Student: This site mixes greasy side chains and exposed backbone with scattered charges, so a binder has to cover nonpolar surface without stranding polar groups. The target is the killer suppression protein HigA from Fibrobacter, and the binder is an 83-residue minibinder.

The target sequence is: MQVVFADKELARCAGDRAYAVRKLGQRRADVYSVRIDALLRAVDLDSLKYVAGRFHELVGDRAGQWACDLDHPYRLIFKPVLNSDGNIVGLIVEQTVSILEIVDYHK

The starting binder is: QELRLDGPMSFAEGVLAAFILVFRYGVSASEAVEQVKRASGYDLEDLIFQVRVAVKLKAKVGGISPEEEERRLRQLDELEASQ

In silico complex, binder last:
């Protein structure tokens, strides 16, 4: 799948290992990298249920968003990017996720 | 290949359009970003940043060669420097 970022800091963390370690710490940066790699390699959202990291769709006020585990107690939040209005014309659109935030599940 | 829009797009859709132009249609990284800038009006520096990250990630997972990665990053560096 394609991966885009709604947050510039998370985008920079994905593209710069040294920066990610400074901002997230080594453990979280390592797991974050593994989760981004899994998203890049997955063919679709449904295939993620067979991948380590407890990828799952959220409910309630986060309906339509997805989560996966980082280092405890942190989780990575993302959502599918849809060409729902058909505004992109004449291109073949691939499945894409937008990385939204890292949350502390206990806060 | 040329991007066309029939309406407003979100920033995430703009970045996605740039990725498709580069990785599926082989458009240069600088031209892809400029097409999205023209079509959407989003900030060129923000678009360059996102496409740079996508090129690095694609190379990391073996989706493009090291030579392709370097070429794409150089195109973005040159465009950024011309601003």
């Amino acid at each position: 799948m394609q991966v885009v970022f709604a947050d510039k800091e998370l985008a920079r963390c994905a593209g710069d290992r040294a920066y990610a370690v400074r901002k997230l710490g080594q453990r979280r940066a390592d797991v974050y990298s593994v989760r981004i790699d899994a998203l890049l390699r997955a063919v679709d959202l449904d295939s993620l249920k067979y991948v380590a990291g407890r990828f799952h769709e959220l409910v309630g006020d986060r309906a339509g968003q997805w989560a996966c585990d980082l280092d405890h107690p942190y989780r990575l939040i993302f959502k599918p990017v849809l060409n729902s209005d058909g505004n992109i014309v004449g291109l073949i659109v691939e499945q894409t996720v937008s990385i939204l935030e890292i949350v502390d599940y206990h806060k | 290949q040329e991007l066309r829009l029939d309406g407003p797009m979100s920033f995430a859709e703009g970045v996605l359009a740039a990725f498709i132009l580069v990785f599926r249609y082989g458009v240069s990284a600088s031209e892809a970003v400029e097409q999205v800038k023209r079509a959407s009006g989003y900030d060129l520096e923000d678009l360059i940043f996102q496409v740079r990250v996508a090129v690095k990630l694609k190379a990391k997972v073996g989706g493009i060669s090291p030579e392709e990665e370097e070429r794409r990053l150089r195109q973005l560096d040159e465009l950024e420097a011309s601003q």

Tutor: The site spans helices, strands and a long loop. Every structure and change in binding we discuss is predicted, and none is measured.

Student: How do the binder replacements A12->E and K60->R change binding?

Tutor: They boost predicted binding, and this variant becomes the current lead. In binder helix 1, E12 keeps alanine's contact with target V81, reaches V4 and hydrogen-bonds to S98. In helix 3, R60 preserves the salt bridge to target D37 and trades a hydrogen bond with S33 for one with the A14 backbone. Both longer side chains plausibly reach polar partners well, but their contributions can't be separated.

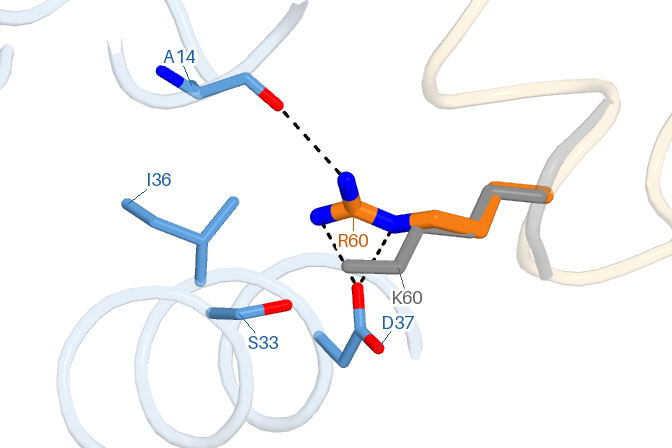
K60->R near target A14, S33, I36 and D37, with the old side chain gray, the new one orange and target residues blue. Each close-up shows one of several predicted models, with close polar atoms joined by dashes; the text follows the consensus of the predictions, so the two can differ.

Student: Up, down or flat: what do L5->R and V53->A do to binding?

Tutor: Far down, in the prediction. Loop position 5 only grazes the target either way. In helix 3, V53 rests against target F5 and A11, whereas alanine merely brushes A11, probably leaving a hydrophobic gap. Binder P8 also loses its backbone hydrogen bond to target N87. Neither replacement is kept.

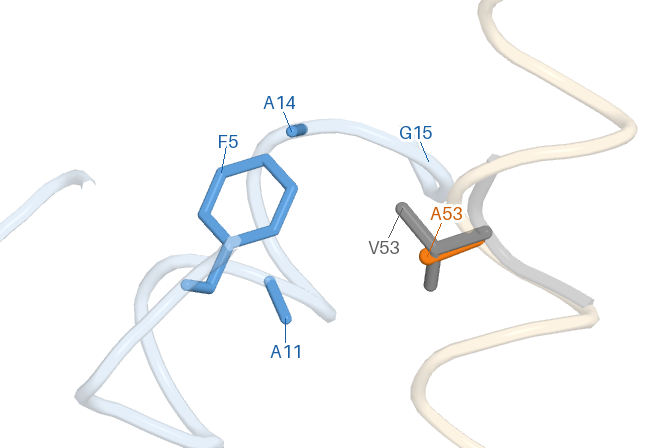
V53->A beside target F5, A11, A14 and G15.

Student: What affinity change is expected from D6->T with L16->A?

Tutor: A predicted increase, so both join the current lead. Binder T6 lightly touches target N87, where aspartate has no lasting contact. In helix 1, A16 keeps leucine's contact with target T96 but gives up Q2. These contacts don't explain the gain, though a smaller residue may let the helix settle more comfortably.

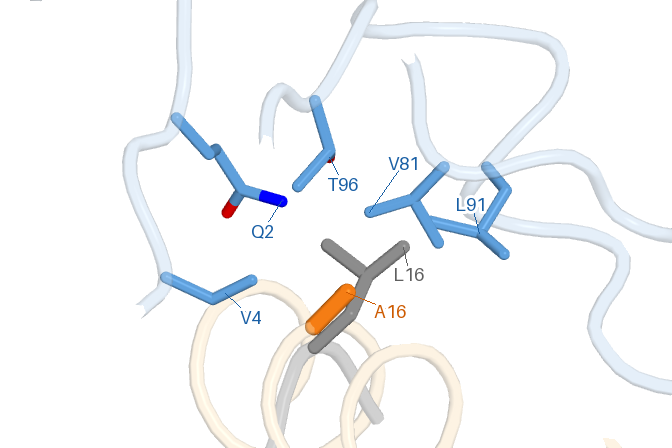
L16->A among target Q2, V4, V81, L91 and T96.

Student: Could you help me understand how R4->H and Q50->E affect recognition?

Tutor: Predicted recognition looks essentially the same, so the current lead stays. Loop residue H4 makes a backbone hydrogen bond with target V89, where arginine only skims N87 and I88. In helix 3, E50 loses glutamine's hydrogen bond to the target F5 backbone. Gain and loss may cancel, or both may matter little.

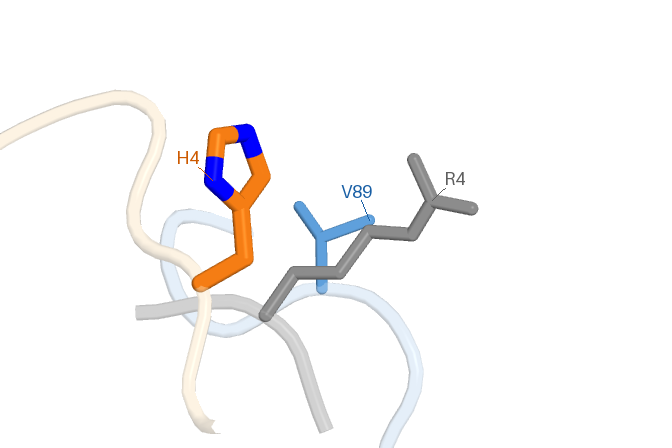
R4->H next to target V89.

Student: I need a binder at least as good as the current lead. Does R4->S with E13->L clear that bar?

Tutor: Yes, it is predicted to match it, though it isn't adopted. Binder S4 also bonds to target V89 through the backbone, which requires no particular side chain. In helix 1, L13 firms up glutamate's glancing contacts with target V81, N83 and I88, while binder I20 loses target L91.

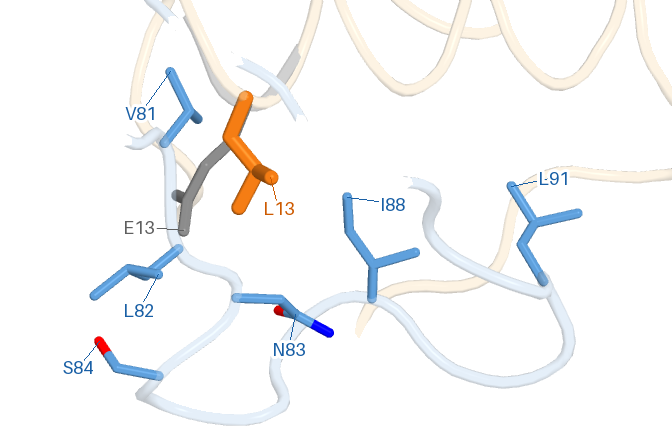
E13->L facing target V81, N83, I88 and their neighbours.

Student: Briefly, how does A16->Y change binding?

Tutor: It erodes predicted binding, so alanine stays. Tyrosine retains target T96, contacts E94 and hydrogen-bonds to that residue's backbone. However, binder F19 loses target V4, and binder I20 loses target L91. The ring probably makes room for itself at its neighbours' expense, which fits the earlier result with leucine.

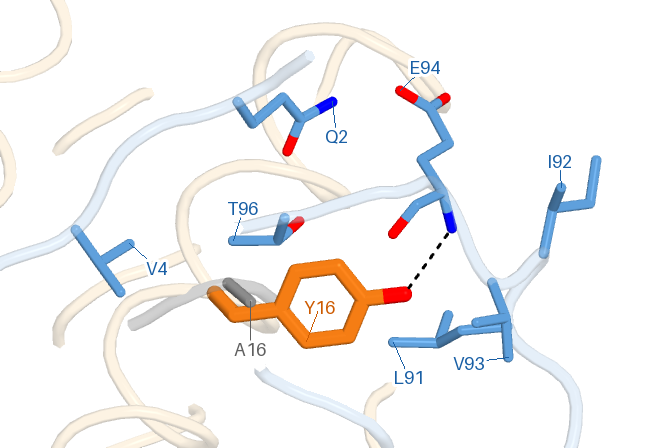
A16->Y with target Q2, V4, L91, E94 and T96.

Student: Is binding up, down or flat with R24->K and V61->T?

Tutor: Down, as modelled, and both are dropped. In helix 1, K24 sits more firmly against target V93 than arginine does. In helix 3, V61 touches target D37, L40 and R41, but threonine retains only L40. A hydroxyl in place of a methyl may suit that patch poorly, although the lysine could share the blame.

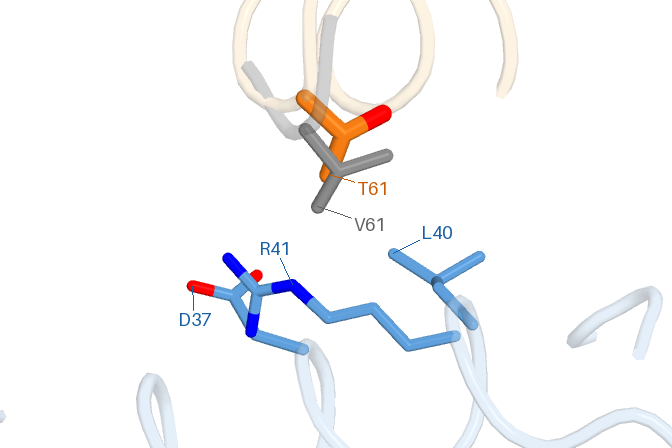
V61->T against target D37, L40 and R41.

Student: What should happen to affinity with Q1->W and V61->Y?

Tutor: A large decrease is predicted, so the current lead stands. At the binder's tip, W1 lies against target G90 and L91, where glutamine has no stable partner. Binder Y61 keeps target D37 and L40 but loses R41. The ring may be too bulky for valine's place, though the pairing leaves the cause uncertain.

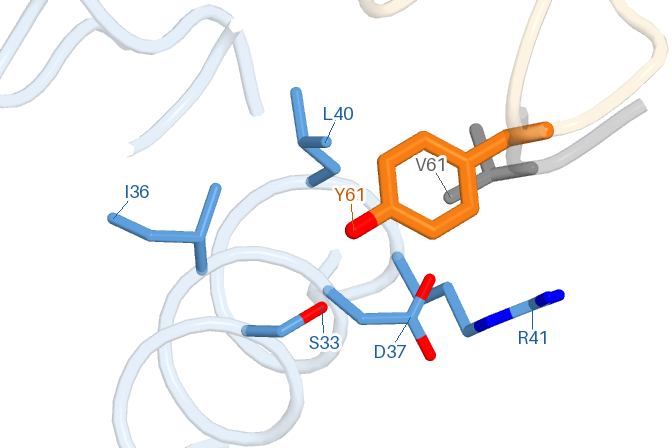
V61->Y near target S33, I36, D37, L40 and R41.

Student: I wonder how well the binder recognises the target with T6->H and R60->L.

Tutor: Predicted recognition suffers, and neither is retained. Binder H6 gains a backbone hydrogen bond with target N87 and contact with V89. But L60 forfeits arginine's salt bridge to target D37 and its bond to the A14 backbone, and only brushes R41. Losing those polar partners is the likelier cause, since leucine's side chain can satisfy neither.

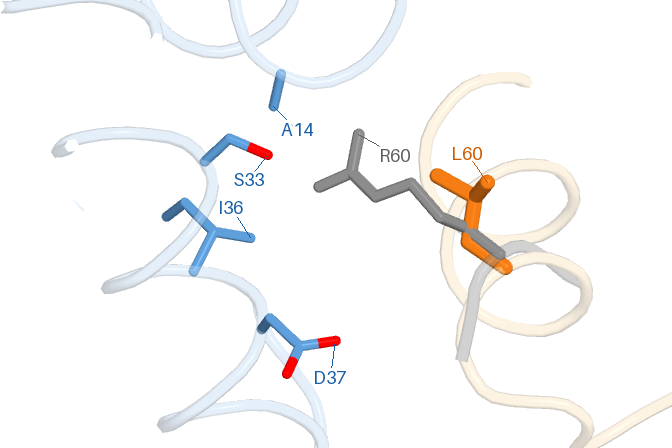
R60->L beside target A14, S33, I36 and D37.

Student: Is the I20->T variant at least as good as the current lead?

Tutor: Yes, it surpasses it in predicted binding and takes its place. In helix 1, isoleucine leans on target L91. Threonine instead touches target V93 and hydrogen-bonds to Q2 through both side chain and backbone. Binder A16 also gains a backbone bond to target Q2, while binder E12 loses its bond to target S98. The benefit could come from the hydroxyl, or from a smaller residue letting the helix approach the target strand.

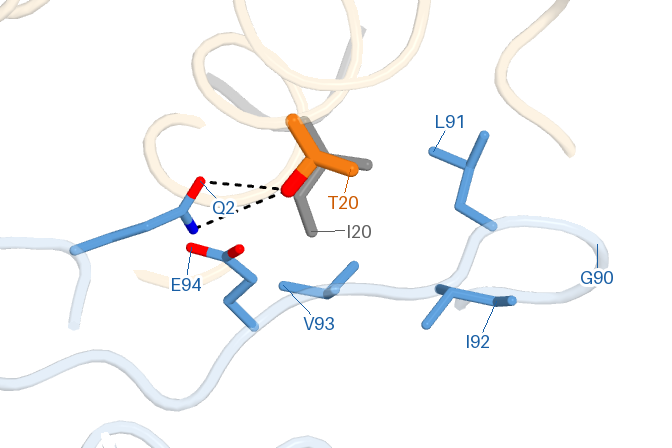
I20->T among target Q2, L91, V93 and nearby residues.

Student: In short, what does T6->S do to binding?

Tutor: It leaves predicted binding as is, and T6 remains. In the current lead, this loop threonine makes a backbone hydrogen bond with target N87 and touches V89. Serine keeps the bond and loses the touch. The methyl seems dispensable, although new interactions of binder E12 with target K79 and S98 might compensate.

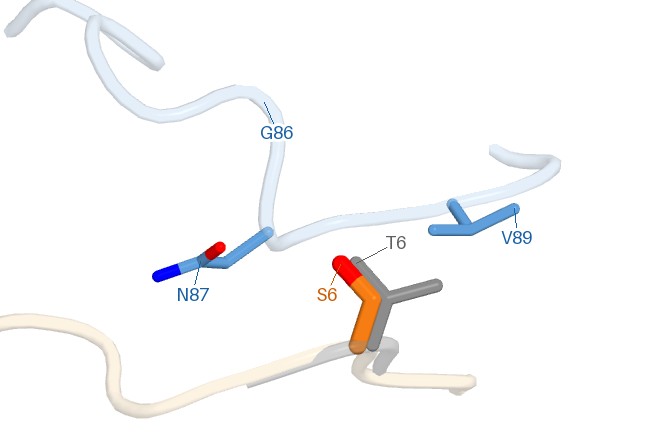
T6->S alongside target G86, N87 and V89.

Student: Up, down or flat for F49->E?

Tutor: Flat, by prediction, so F49 stays. Its ring, in helix 3, lies across target K8, A11 and R12, while glutamate finds no lasting contact. The contacts don't explain that tolerance. Perhaps loose attraction to those positive charges offsets the lost packing.

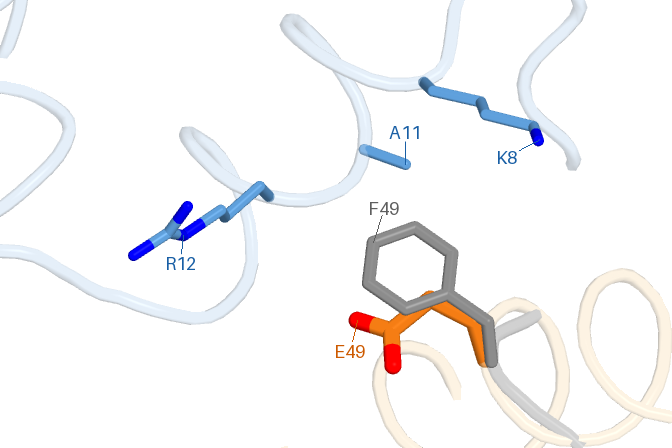
F49->E opposite target K8, A11 and R12.

Student: What is the expected affinity change for R4->K with Q50->R?

Tutor: None to speak of is predicted, and neither is carried forward. Binder K4 keeps arginine's backbone bond with target V89. Binder R50 preserves the bond to the target F5 backbone and adds contact with K8, but binder V53 and K56 lose target F5 and G15, respectively. The longer side chain seems to redistribute contact along helix 3.

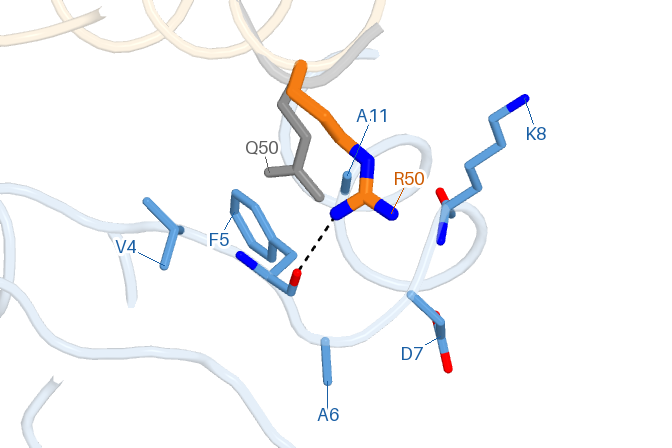
Q50->R near target F5, K8, A11 and adjacent residues.

Student: Help me understand the effect of R24->E and A81->E on recognition.

Tutor: Modelled recognition is about the same, leaving the current lead in place. Binder E24 gives up arginine's contact with target I92 and sits near the like charge of target E94. Water may soften that repulsion, and binder T20 picks up target L91. Position 81, in binder helix 4, makes no persistent contact either way.

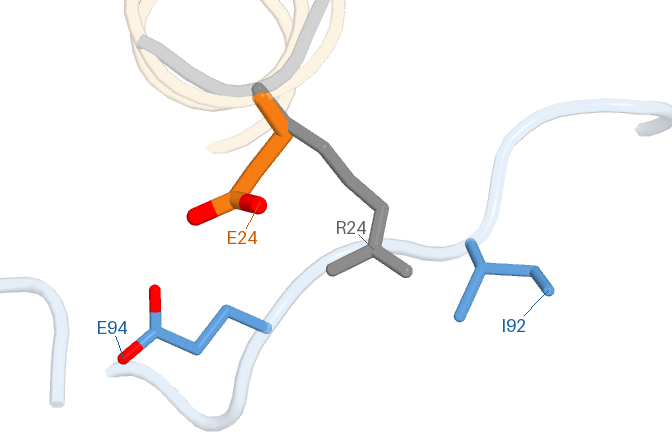
R24->E beside target I92 and E94.

Student: Does T20->A with V61->L meet the bar set by the current lead?

Tutor: Yes, it matches it in computed binding, without displacing it. Binder A20 loses threonine's hydrogen bonds to target Q2 but nestles against L91 and V93. That suggests small size matters here, perhaps more than the hydroxyl, unless leucine is masking a loss. Binder L61 holds target D37 and L40 while releasing R41.

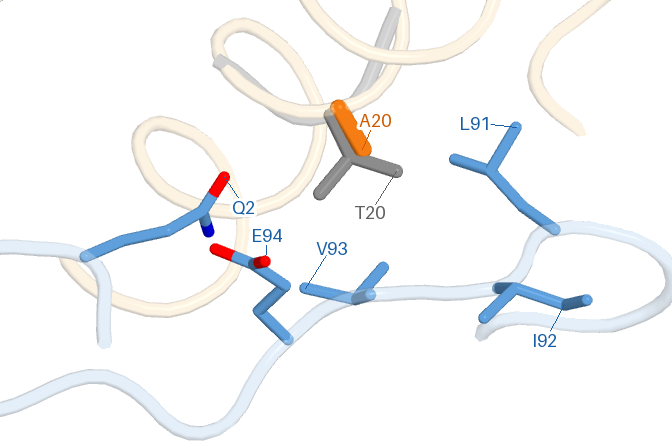
T20->A with target Q2, L91, I92, V93 and E94.

Student: Put briefly, how does F19->H alter binding?

Tutor: It leaves predicted binding about where it is, and the current lead keeps F19. In binder helix 1, phenylalanine rests on target Q2 and V4, whereas the smaller, more polar histidine only grazes Q2, V3 and V4. Meanwhile, binder E12 gains contact and a hydrogen bond with target S98, and binder E13 settles against target V81, which may make up for the looser fit.

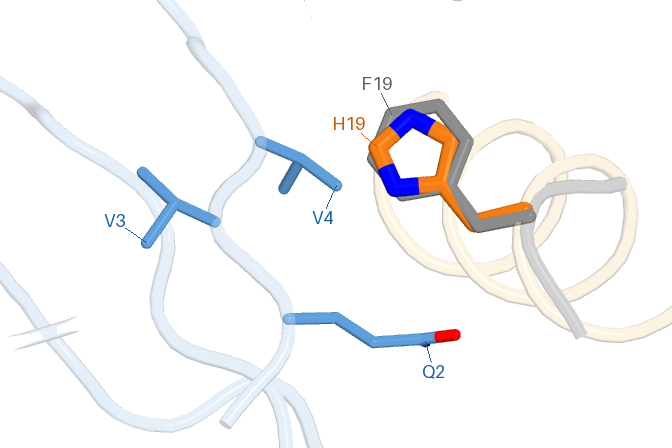
F19->H next to target Q2, V3 and V4.

Student: Do E13->A and V61->W send binding up, down or neither?

Tutor: Down, the prediction says, and both are set aside. Binder position 13 only skims the target loop either way. Binder W61 keeps target D37 and L40 and even hydrogen-bonds to D37, but loses R41, while binder F49 loses target R12. The variant with leucine at 61 also lacks the target R41 contact and holds level, so aromatic bulk is the more plausible problem.

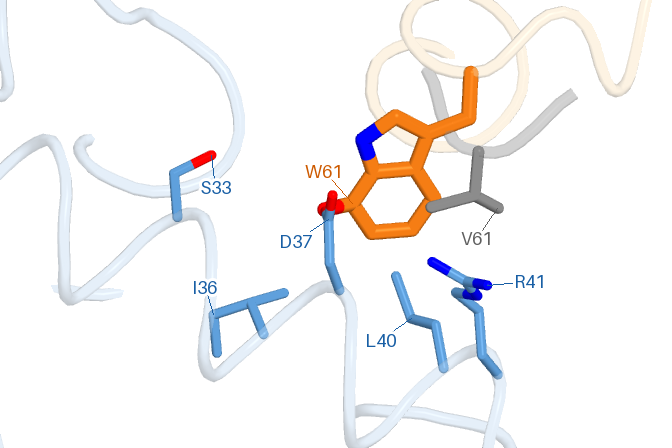
V61->W against target S33, I36, D37, L40 and R41.

Student: What change in affinity is expected for E13->P with A17->L?

Tutor: A predicted decrease, so neither stays. In helix 1, P13 and L17 turn light touches into firmer contact with target V81 and I88, respectively. Yet binder Q1 loses its hold on target G90 and L91, and binder T6 loses target V89. Proline may distort the helix, or leucine may crowd the neighbouring loop.

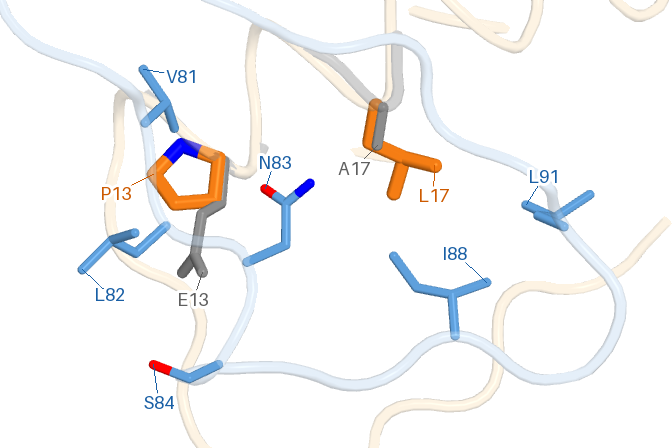
E13->P and A17->L facing target V81, I88, L91 and nearby loop residues.

Student: Could you explain the effect of M9->L with Q50->Y on how well the binder recognises the target?

Tutor: Predicted recognition hardly moves, and the current lead is unchanged. Either residue at loop position 9 rests on target I88. Binder Y50 spreads over target F5, K8 and A11, and hydrogen-bonds to the backbone of K8 instead of F5. As with arginine, binder V53 and K56 lose target F5 and G15, which may offset the added surface.

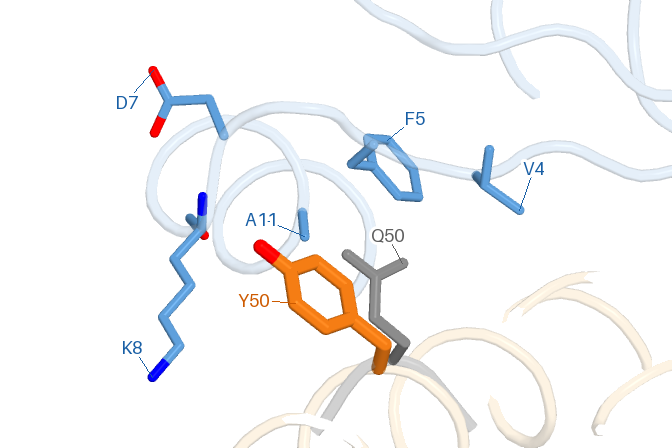
Q50->Y beside target V4, F5, D7, K8 and A11.

Student: Which design comes out best overall?

Tutor: The one carrying D6->T, A12->E, L16->A, I20->T and K60->R. It is predicted to bind far better than the start, and its interface is modelled with confidence.

Its sequence is: QELRLTGPMSFEEGVAAAFTLVFRYGVSASEAVEQVKRASGYDLEDLIFQVRVAVKLKARVGGISPEEEERRLRQLDELEASQ

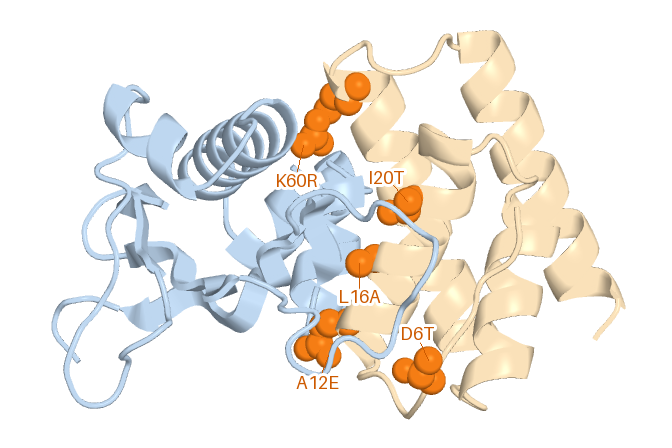
The whole final complex, with the target pale blue, the binder pale orange and side chains that differ from the start as orange spheres.

Student: So what does this target want from a binder?

Tutor: Along binder helix 3, the predictions favor hydrophobic packing beside a positive charge. Binder V53 and L57 cover the patch around target F5, A11, I36 and L40, although L57 is never varied. Binder R60 pairs with target D37, and position 61 suits a modest aliphatic residue such as valine or leucine.

In binder helix 1, they favor small residues at 16 and 20, near target Q2, with alanine and threonine in the best design, and glutamate at 12 against target V4 and V81. The binder's opening loop holds target N87 and V89 largely through backbone bonds. Binder positions 4, 19, 49 and 50 tolerate the alternatives tried.

The predictions argue against bulk at binder position 16. With less certainty, because the replacements come in pairs, they also disfavor aromatics or threonine at 61, alanine at 53, leucine at 60, and proline at 13 together with leucine at 17. Extra contact from a larger side chain tends to bring no predicted gain when its neighbours lose theirs.